Nanobody side chains against a Paracoccus monooxygenase

The target, a putative quinol monooxygenase from Paracoccus: MYKFIITIDCQPGTRSQILARAPAAQAATRAEPGCLAYDFYTCTDDPERLVFVETWKDRAAHDFHMEQPYTKAFIAFHEQFHRHFTFETINVAG

The starting nanobody (VHH): QVQLVESGGGLVQPGRSLRLSCAASGYDIKNFIAAWYRQAPGKQRELVASISGRGNTDYADSVKGRFTISRDNGKNTVYLQMNSLKPEDTAVYYCNVVLGRYWGQGTQVTVSS

Computed backbone of the complex, before any changes:
Amino acid sequence: MYKFIITIDCQPGTRSQILARAPAAQAATRAEPGCLAYDFYTCTDDPERLVFVETWKDRAAHDFHMEQPYTKAFIAFHEQFHRHFTFETINVAG
Amino acid sequence: QVQLVESGGGLVQPGRSLRLSCAASGYDIKNFIAAWYRQAPGKQRELVASISGRGNTDYADSVKGRFTISRDNGKNTVYLQMNSLKPEDTAVYYCNVVLGRYWGQGTQVTVSS
């Protein structure tokens, strides 16, 4: 099982554009085999911070997600607004 | 299966240069952020440099002016040119693409007299 935490500091005024696309990305991703969770969070006191928390059954489930056209489009869209990001992986087995 | 293969690490004297390469297969990386991270023994992994799909770059303060990240999308490859190497640059260097989704196995860089 893999849990990914991606913390993004957005360019000023751009977080709302990413959030506008979040419901569609969540609906499509949550329907995938092996998606255990796919959630987006905001910081209560930082209007530029966005956190993705993703949980995958295994590596193959994550690979399937990464191959989807809607995943590629969503990532390419929101990358243009990043000032900085961090990525954390919590891995229980393989 | 996505694979990232780093190369170009080694042992060099201070002040010398190295060029790291990260060749991706199984995934087209041209529209995504690629990054180099490094981890020295007993330290946390740190971001060294990143490059967006559009070519925008960012660098850690400790390497600005000395390191240059670049990409060749025709070869599905990301590079790190490391000039004026210092002992403090000694670490395992990891390639990372698509917001940390894919990692290479790392290549050792050792800067020592």
């Amino acid at each position: 099982m893999y849990k990914f935490i991606i913390t993004i500091d957005c360019q000023p005024g751009t977080r709302s554009q990413i959030l506008a696309r979040a419901p569609a990305a969540q609906a499509a991703t949550r329907a995938e085999p092996g998606c255990l969770a796919y959630d987006f969070y905001t910081c209560t006191d930082d209007p530029e911070r966005l956190v993705f928390v993703e949980t995958w059954k295994d590596r193959a489930a994550h690979d399937f997600h990464m191959e989807q056209p809607y995943t590629k489009a969503f990532i390419a869209f929101h990358e243009q607004f990043h000032r900085h990001f961090t990525f954390e992986t919590i891995n229980v087995a393989g | 299966q996505v694979q990232l293969v780093e190369s170009g690490g080694g042992l060099v004297q201070p002040g010398r240069s190295l060029r790291l390469s990260c060749a991706a297969s199984g995934y087209d990386i041209k529209n995504f952020i690629a990054a180099w991270y490094r981890q020295a023994p007993g330290k946390q992994r740190e971001l060294v440099a990143s490059i967006s799909g559009r070519g925008n770059t960012d660098y850690a303060d400790s390497v600005k002016g000395r390191f240059t990240i670049s990409r060749d999308n025709g070869k599905n490859t990301v590079y790190l040119q490391m000039n004026s190497l210092k002992p403090e640059d000694t670490a395992v260097y990891y390639c990372n693409v698509v917001l940390g989704r894919y990692w290479g196995q790392g290549t050792q860089v050792t800067v020592s007299s």

On the target, the site combines helical residues, including H62, M66, K72, I75, A76 and E79, with strand residues such as F4, I6, E54, F85 and F87 and a loop bearing H82. Numbering runs sequentially along each chain and follows no antibody scheme. All structures and changes in binding described here are computational predictions, with no experiment behind them. Every replacement is made in the nanobody, on the current lead, meaning the best design so far.

The first variant, R101->G in CDR3, ranks lower than the starting design. It removes a long, positively charged side chain, but neither design has a reliable modelled position on the target, so contacts cannot explain the drop.

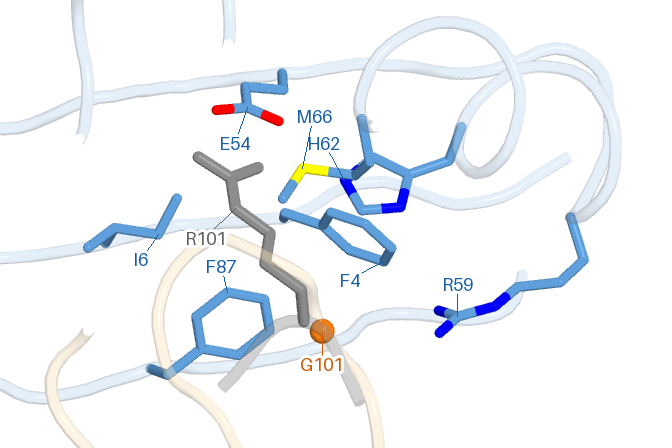
R101->G near target E54, H62 and M66, with the old side chain in gray, the new residue in orange and target residues in blue. Only one of the repeated predictions is pictured each time, with dashes for its possible hydrogen bonds; the discussion ignores those that don't recur across predictions.

Pairing I33->Y in CDR1 with R101->K is also disfavored by the calculation. One replacement adds an aromatic ring and the other keeps the charge in a different shape. The binding arrangement remains uncertain, and the starting design stays the lead.

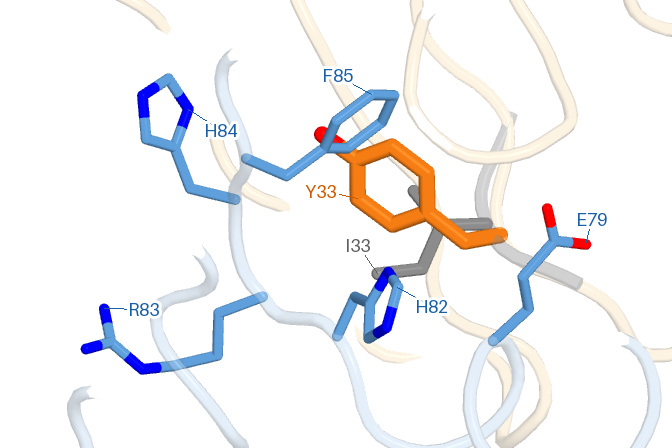
I33->Y beside target E79, H82 and F85, with the old binder superimposed on the new pose.

With F32->K in CDR1, the design ranks lower. A hydrophobic ring gives way to a flexible, charged chain, but there are again no dependable contacts to interpret.

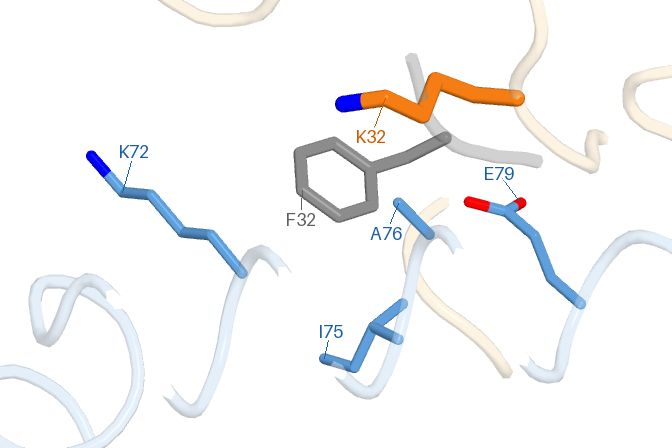
F32->K next to target K72, I75, A76 and E79.

I33->T ranks higher and becomes the current lead. The nanobody now settles into a defined position, with T33 hydrogen bonding to target E79 through both backbone and side chain. Threonine branches like isoleucine but offers a hydroxyl, which probably makes it a better neighbor for the carboxylate.

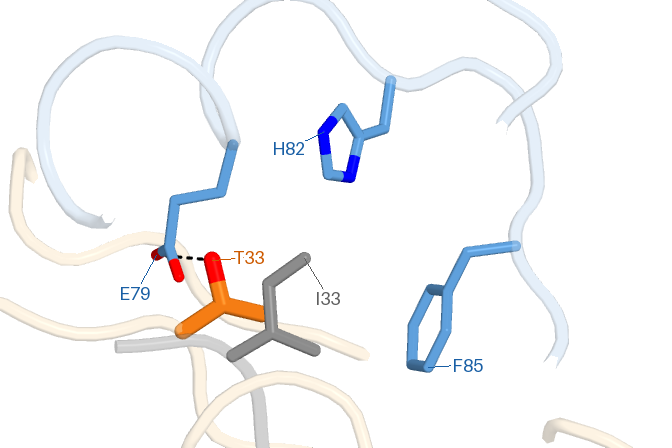
I33->T with target E79, H82 and F85.

The CDR3 pair L99->T and Y102->F is favored and is carried forward. Like the leucine before it, T99 rests against target E79, H82 and F85, but it adds backbone and side-chain hydrogen bonds to E79. Y102 only grazes target H62, D63 and M66, whereas the less polar F102 lies against M66. Nanobody F32 also gains contact with target A76. Either replacement could account for the improvement.

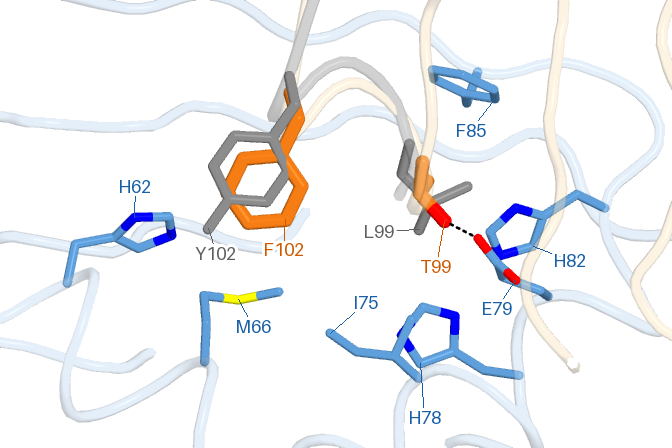
L99->T and Y102->F among target M66, E79, H82 and F85.

F32->Y ranks lower than the current lead. The phenylalanine sits against target K72, I75 and A76; tyrosine keeps the last two and trades packing on K72 for a hydrogen bond to its backbone. That bond may not repay the cost of taking a hydroxyl out of water.

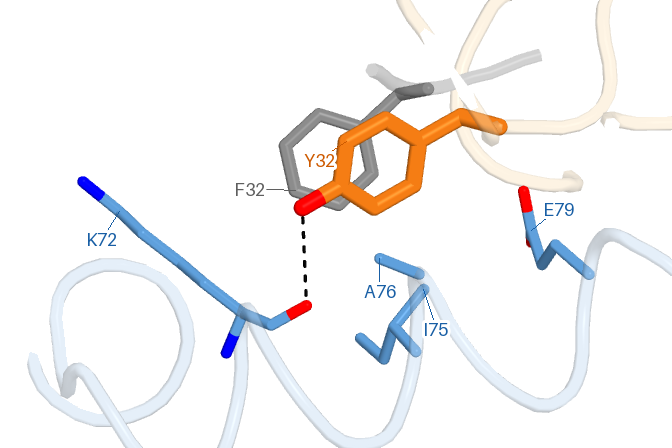
F32->Y alongside target K72, I75 and A76.

Combining F32->W with T99->M is strongly disfavored, and the nanobody can no longer be placed reliably. Tryptophan may be too large for the helical surface around target I75, and methionine cannot supply the hydroxyl that bonds to E79. The two effects cannot be separated.

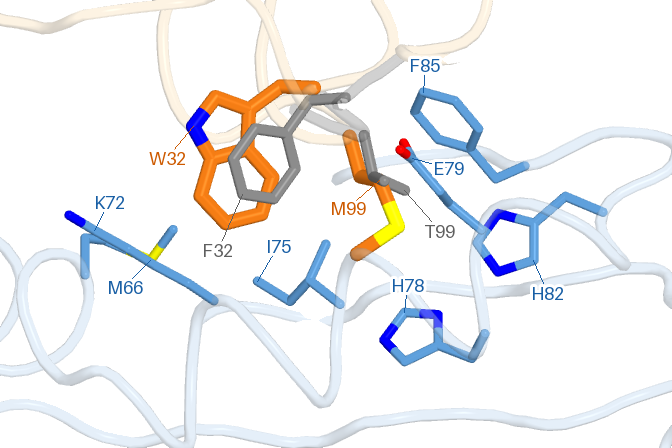
T99->M and F32->W near target K72, I75, E79 and F85.

The variant with F32->W, T99->S and R101->M ranks far lower, again without a clear binding arrangement. In the current lead, R101 forms a salt bridge with target E54, hydrogen bonds to H62 and lies against M66 and F87. Methionine can make neither polar interaction in the same way. Serine keeps a hydroxyl at 99, but it or the tryptophan may share responsibility.

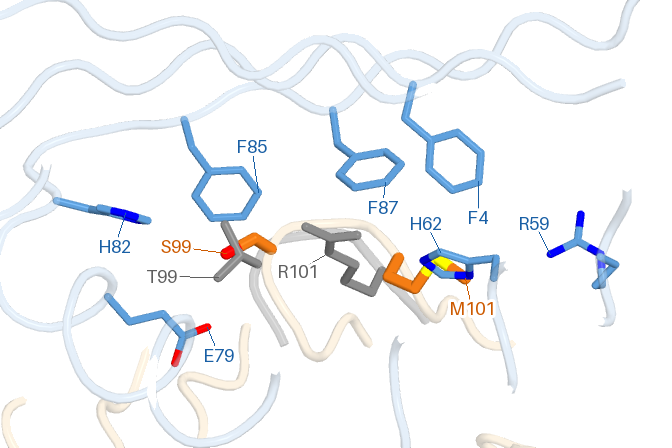
R101->M and T99->S near target H62, E79 and F87, with the variant superimposed on the earlier design's pose.

F32->Y together with N56->S in CDR2 is disfavored. Y32 again bonds to the backbone of target K72, and here it packs against K72, I75, A76 and E79. Neither residue at 56 holds a lasting contact. The added contacts do not explain the decline, which does agree with the result for F32->Y alone.

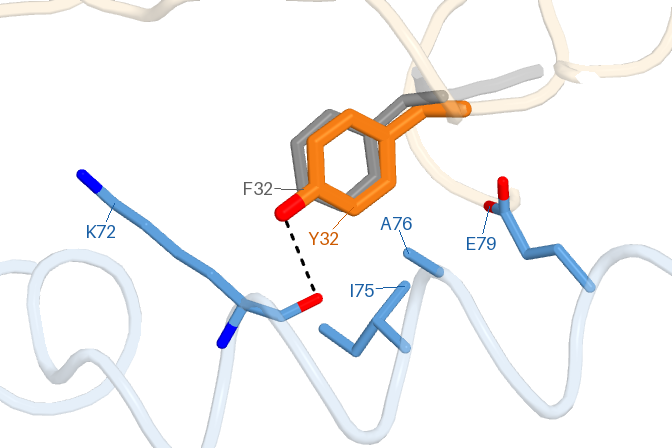
F32->Y with target K72, I75, A76 and E79.

Making Y27->F, T99->G and G100->V at once gives a far lower rank and leaves the placement unresolved. The variant gives up the CDR1 hydroxyl of Y27, which bonds to the backbone of target M66, and the threonine side chain that engages E79. Valine also adds bulk where G100 just brushes target F85 and F87. Any of these could matter.

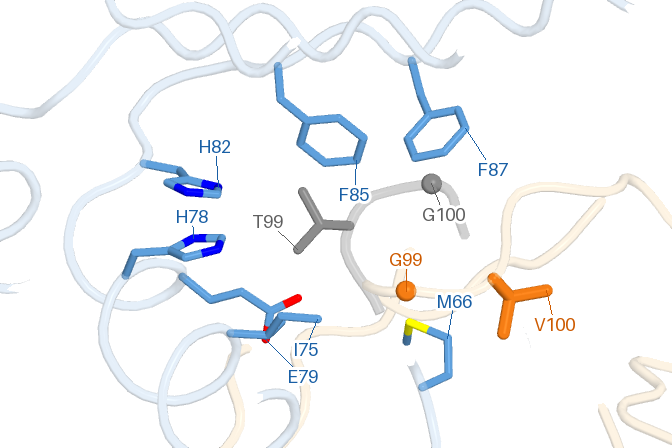
T99->G and G100->V near target E79, F85 and F87, with the variant overlaid on the earlier design's pose.

The CDR3 set G100->I, R101->F and F102->I is strongly disfavored, and no trustworthy complex emerges. This wholly hydrophobic stretch has no charge to offer target E54, and it lacks both the flexible glycine and the ring at 102 that meets M66. Hydrophobicity alone does not seem to satisfy this patch.

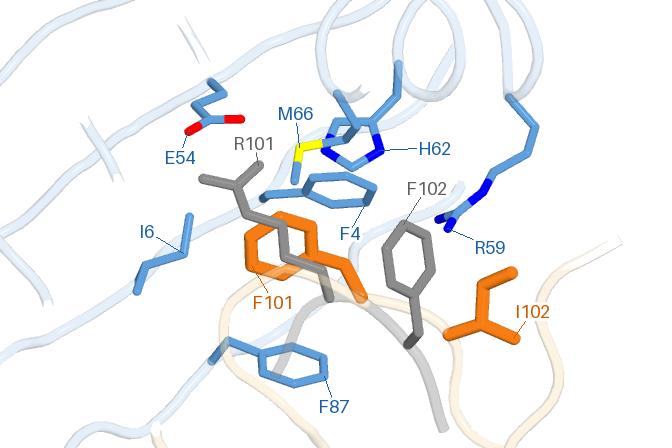
R101->F and F102->I among target E54, H62, M66 and F87.

Y27->M ranks far lower. The tyrosine leans on target M66, E67 and K72 and bonds to the M66 backbone, while with methionine the whole arrangement becomes uncertain. As the only change, it suggests that this lead depends on the ring, the hydroxyl or both.

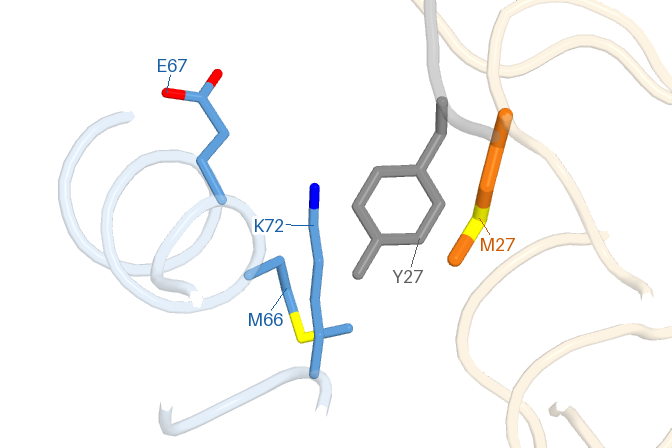
Y27->M beside target M66, E67 and K72.

The combination of K30->S, F32->Y and T99->I is strongly favored and becomes the current lead. I99 gives up the side-chain hydrogen bond to target E79 and the contact with H82, but keeps the backbone bond, still packs against E79 and F85, and reaches the hydrophobic I6 and F87. Nanobody T33 now packs against E79 and H82 and hydrogen bonds to H82. Y32 bonds to the K72 backbone as in earlier variants, position 30 in CDR1 has no stable contact before or after, and Y27 loses its hold on target M66 and E67.

Better hydrophobic burial at 99 is a plausible explanation, especially as F32->Y alone ranks lower. However, no variant isolates T99->I or K30->S, so the gain belongs to the set.

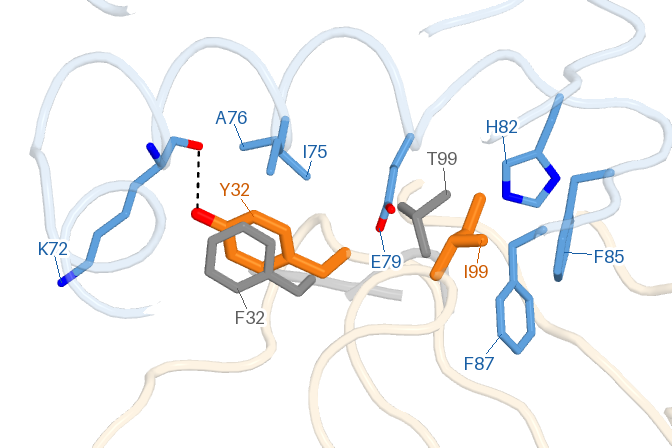
T99->I and F32->Y among target K72, I75, E79, F85 and F87.

R101->S ranks lower than this new lead. Serine still touches target M66 but loses the salt bridge to E54, the hydrogen bond to H62 and the packing against F4. Elsewhere, nanobody V98 gains contact with M66, while framework Y37 parts from F87. Arginine's reach and charge both appear useful here.

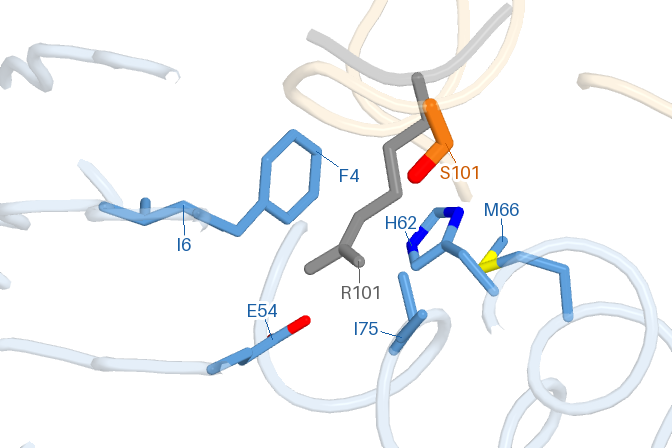
R101->S near target F4, E54, H62 and M66.

Joining I99->T to R101->T is strongly disfavored, with no dependable placement. Threonine at 99 served in an earlier lead, but it offers less hydrophobic surface to target I6 and F87, and here the charged partner of E54 disappears at the same time.

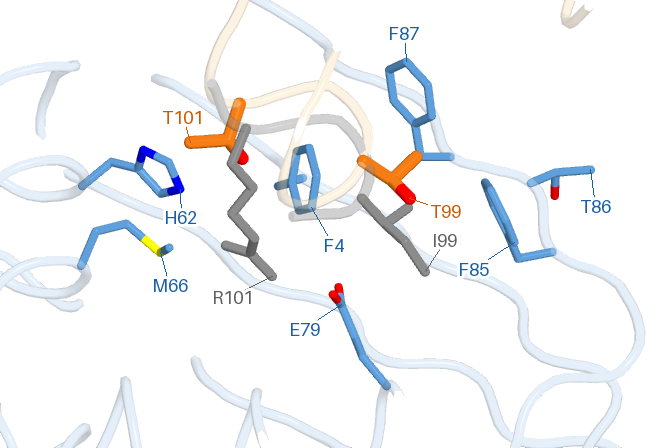
I99->T and R101->T near target H62, E79, F85 and F87, with the variant superimposed on the earlier design's pose.

With G100->S, the design ranks far lower and loses its defined position. Glycine makes only glancing contact with target F4 and F87, so lost contacts hardly explain the result. There may be no room for a side chain, or the loop may need backbone angles that only glycine adopts easily.

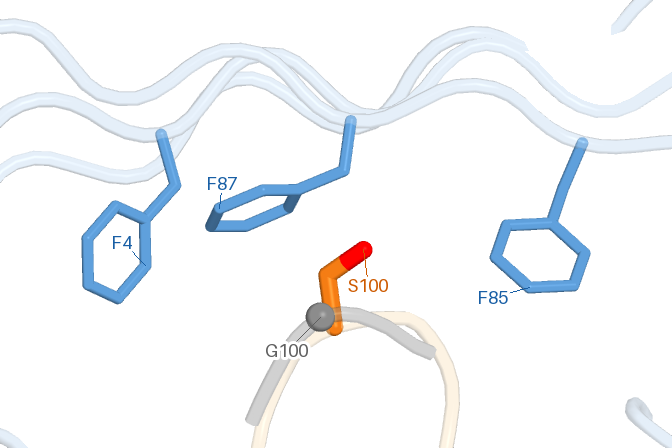
G100->S beside target F4, F85 and F87.

V98->K with I99->K is strongly disfavored by the calculation, and the complex is left ill defined. In the current lead, V98 meets target I75 and I99 nestles against I6, F85 and F87. Burying charges among these hydrophobic residues is probably costly, even with the acidic E79 nearby.

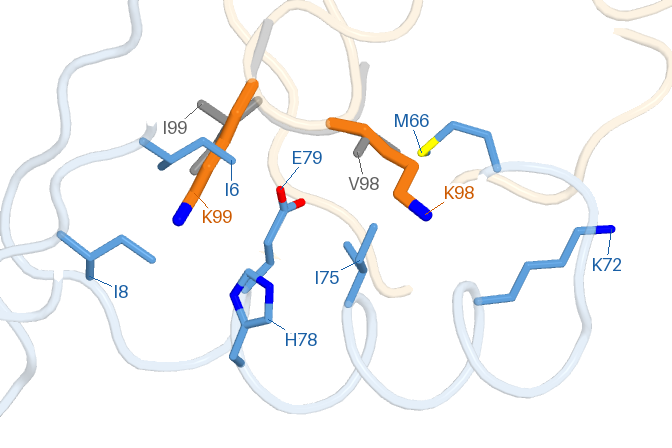
I99->K and V98->K near target I6, I75 and E79, with the variant overlaid on the earlier design's pose.

The variant carrying S52->N in CDR2 and G100->S ranks far lower and cannot be positioned with confidence. S52 lies against target H82, where asparagine would need more space. Since G100->S alone causes a large drop, this says little about position 52.

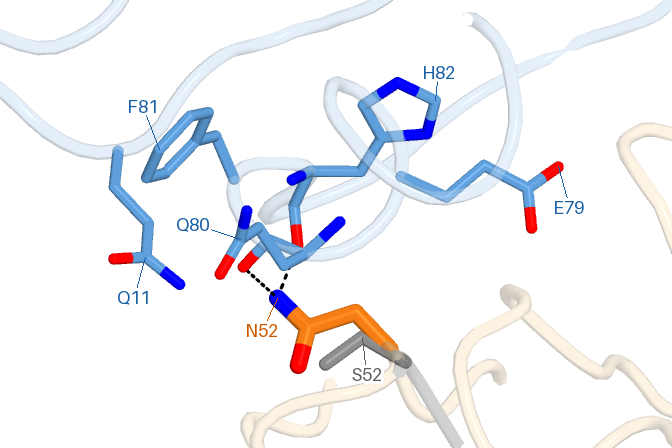
S52->N near target E79, Q80, F81 and H82.

The best design overall carries K30->S, F32->Y, I33->T, L99->I and Y102->F. It ranks far higher than the start, and its interface is predicted with confidence.

Its sequence: QVQLVESGGGLVQPGRSLRLSCAASGYDISNYTAAWYRQAPGKQRELVASISGRGNTDYADSVKGRFTISRDNGKNTVYLQMNSLKPEDTAVYYCNVVIGRFWGQGTQVTVSS

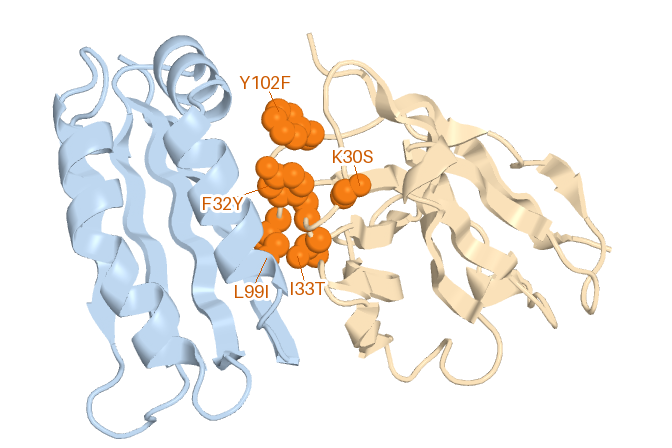
The whole final complex, with the target in pale blue, the nanobody in pale orange and side chains that differ from the start as orange spheres.

The predictions favor a CDR3 that covers the target's hydrophobic residues while satisfying the polar groups among them. In the best design this means valine at 98 against I75, isoleucine at 99 against I6, F85 and F87, glycine at 100, arginine at 101 reaching E54 and H62, and phenylalanine at 102 on M66. In CDR1 they favor a small hydroxyl-bearing threonine at 33 for target E79 and H82, and aromatic rings at 27 and 32 near K72, although tyrosine at 32 shows no advantage of its own over phenylalanine. CDR2 adds hydrogen bonds to target E79, Q80 and H82, and framework Y37, L47 and W103 cover F85 and F87, though these contacts are largely untested.

The calculation disfavors a side chain at 100, the loss of arginine at 101, and flexible chains in place of the rings at 27 and 32. Paired lysines at 98 and 99 also rank far lower, as do the variants with tryptophan at 32, though that residue appears only alongside other replacements.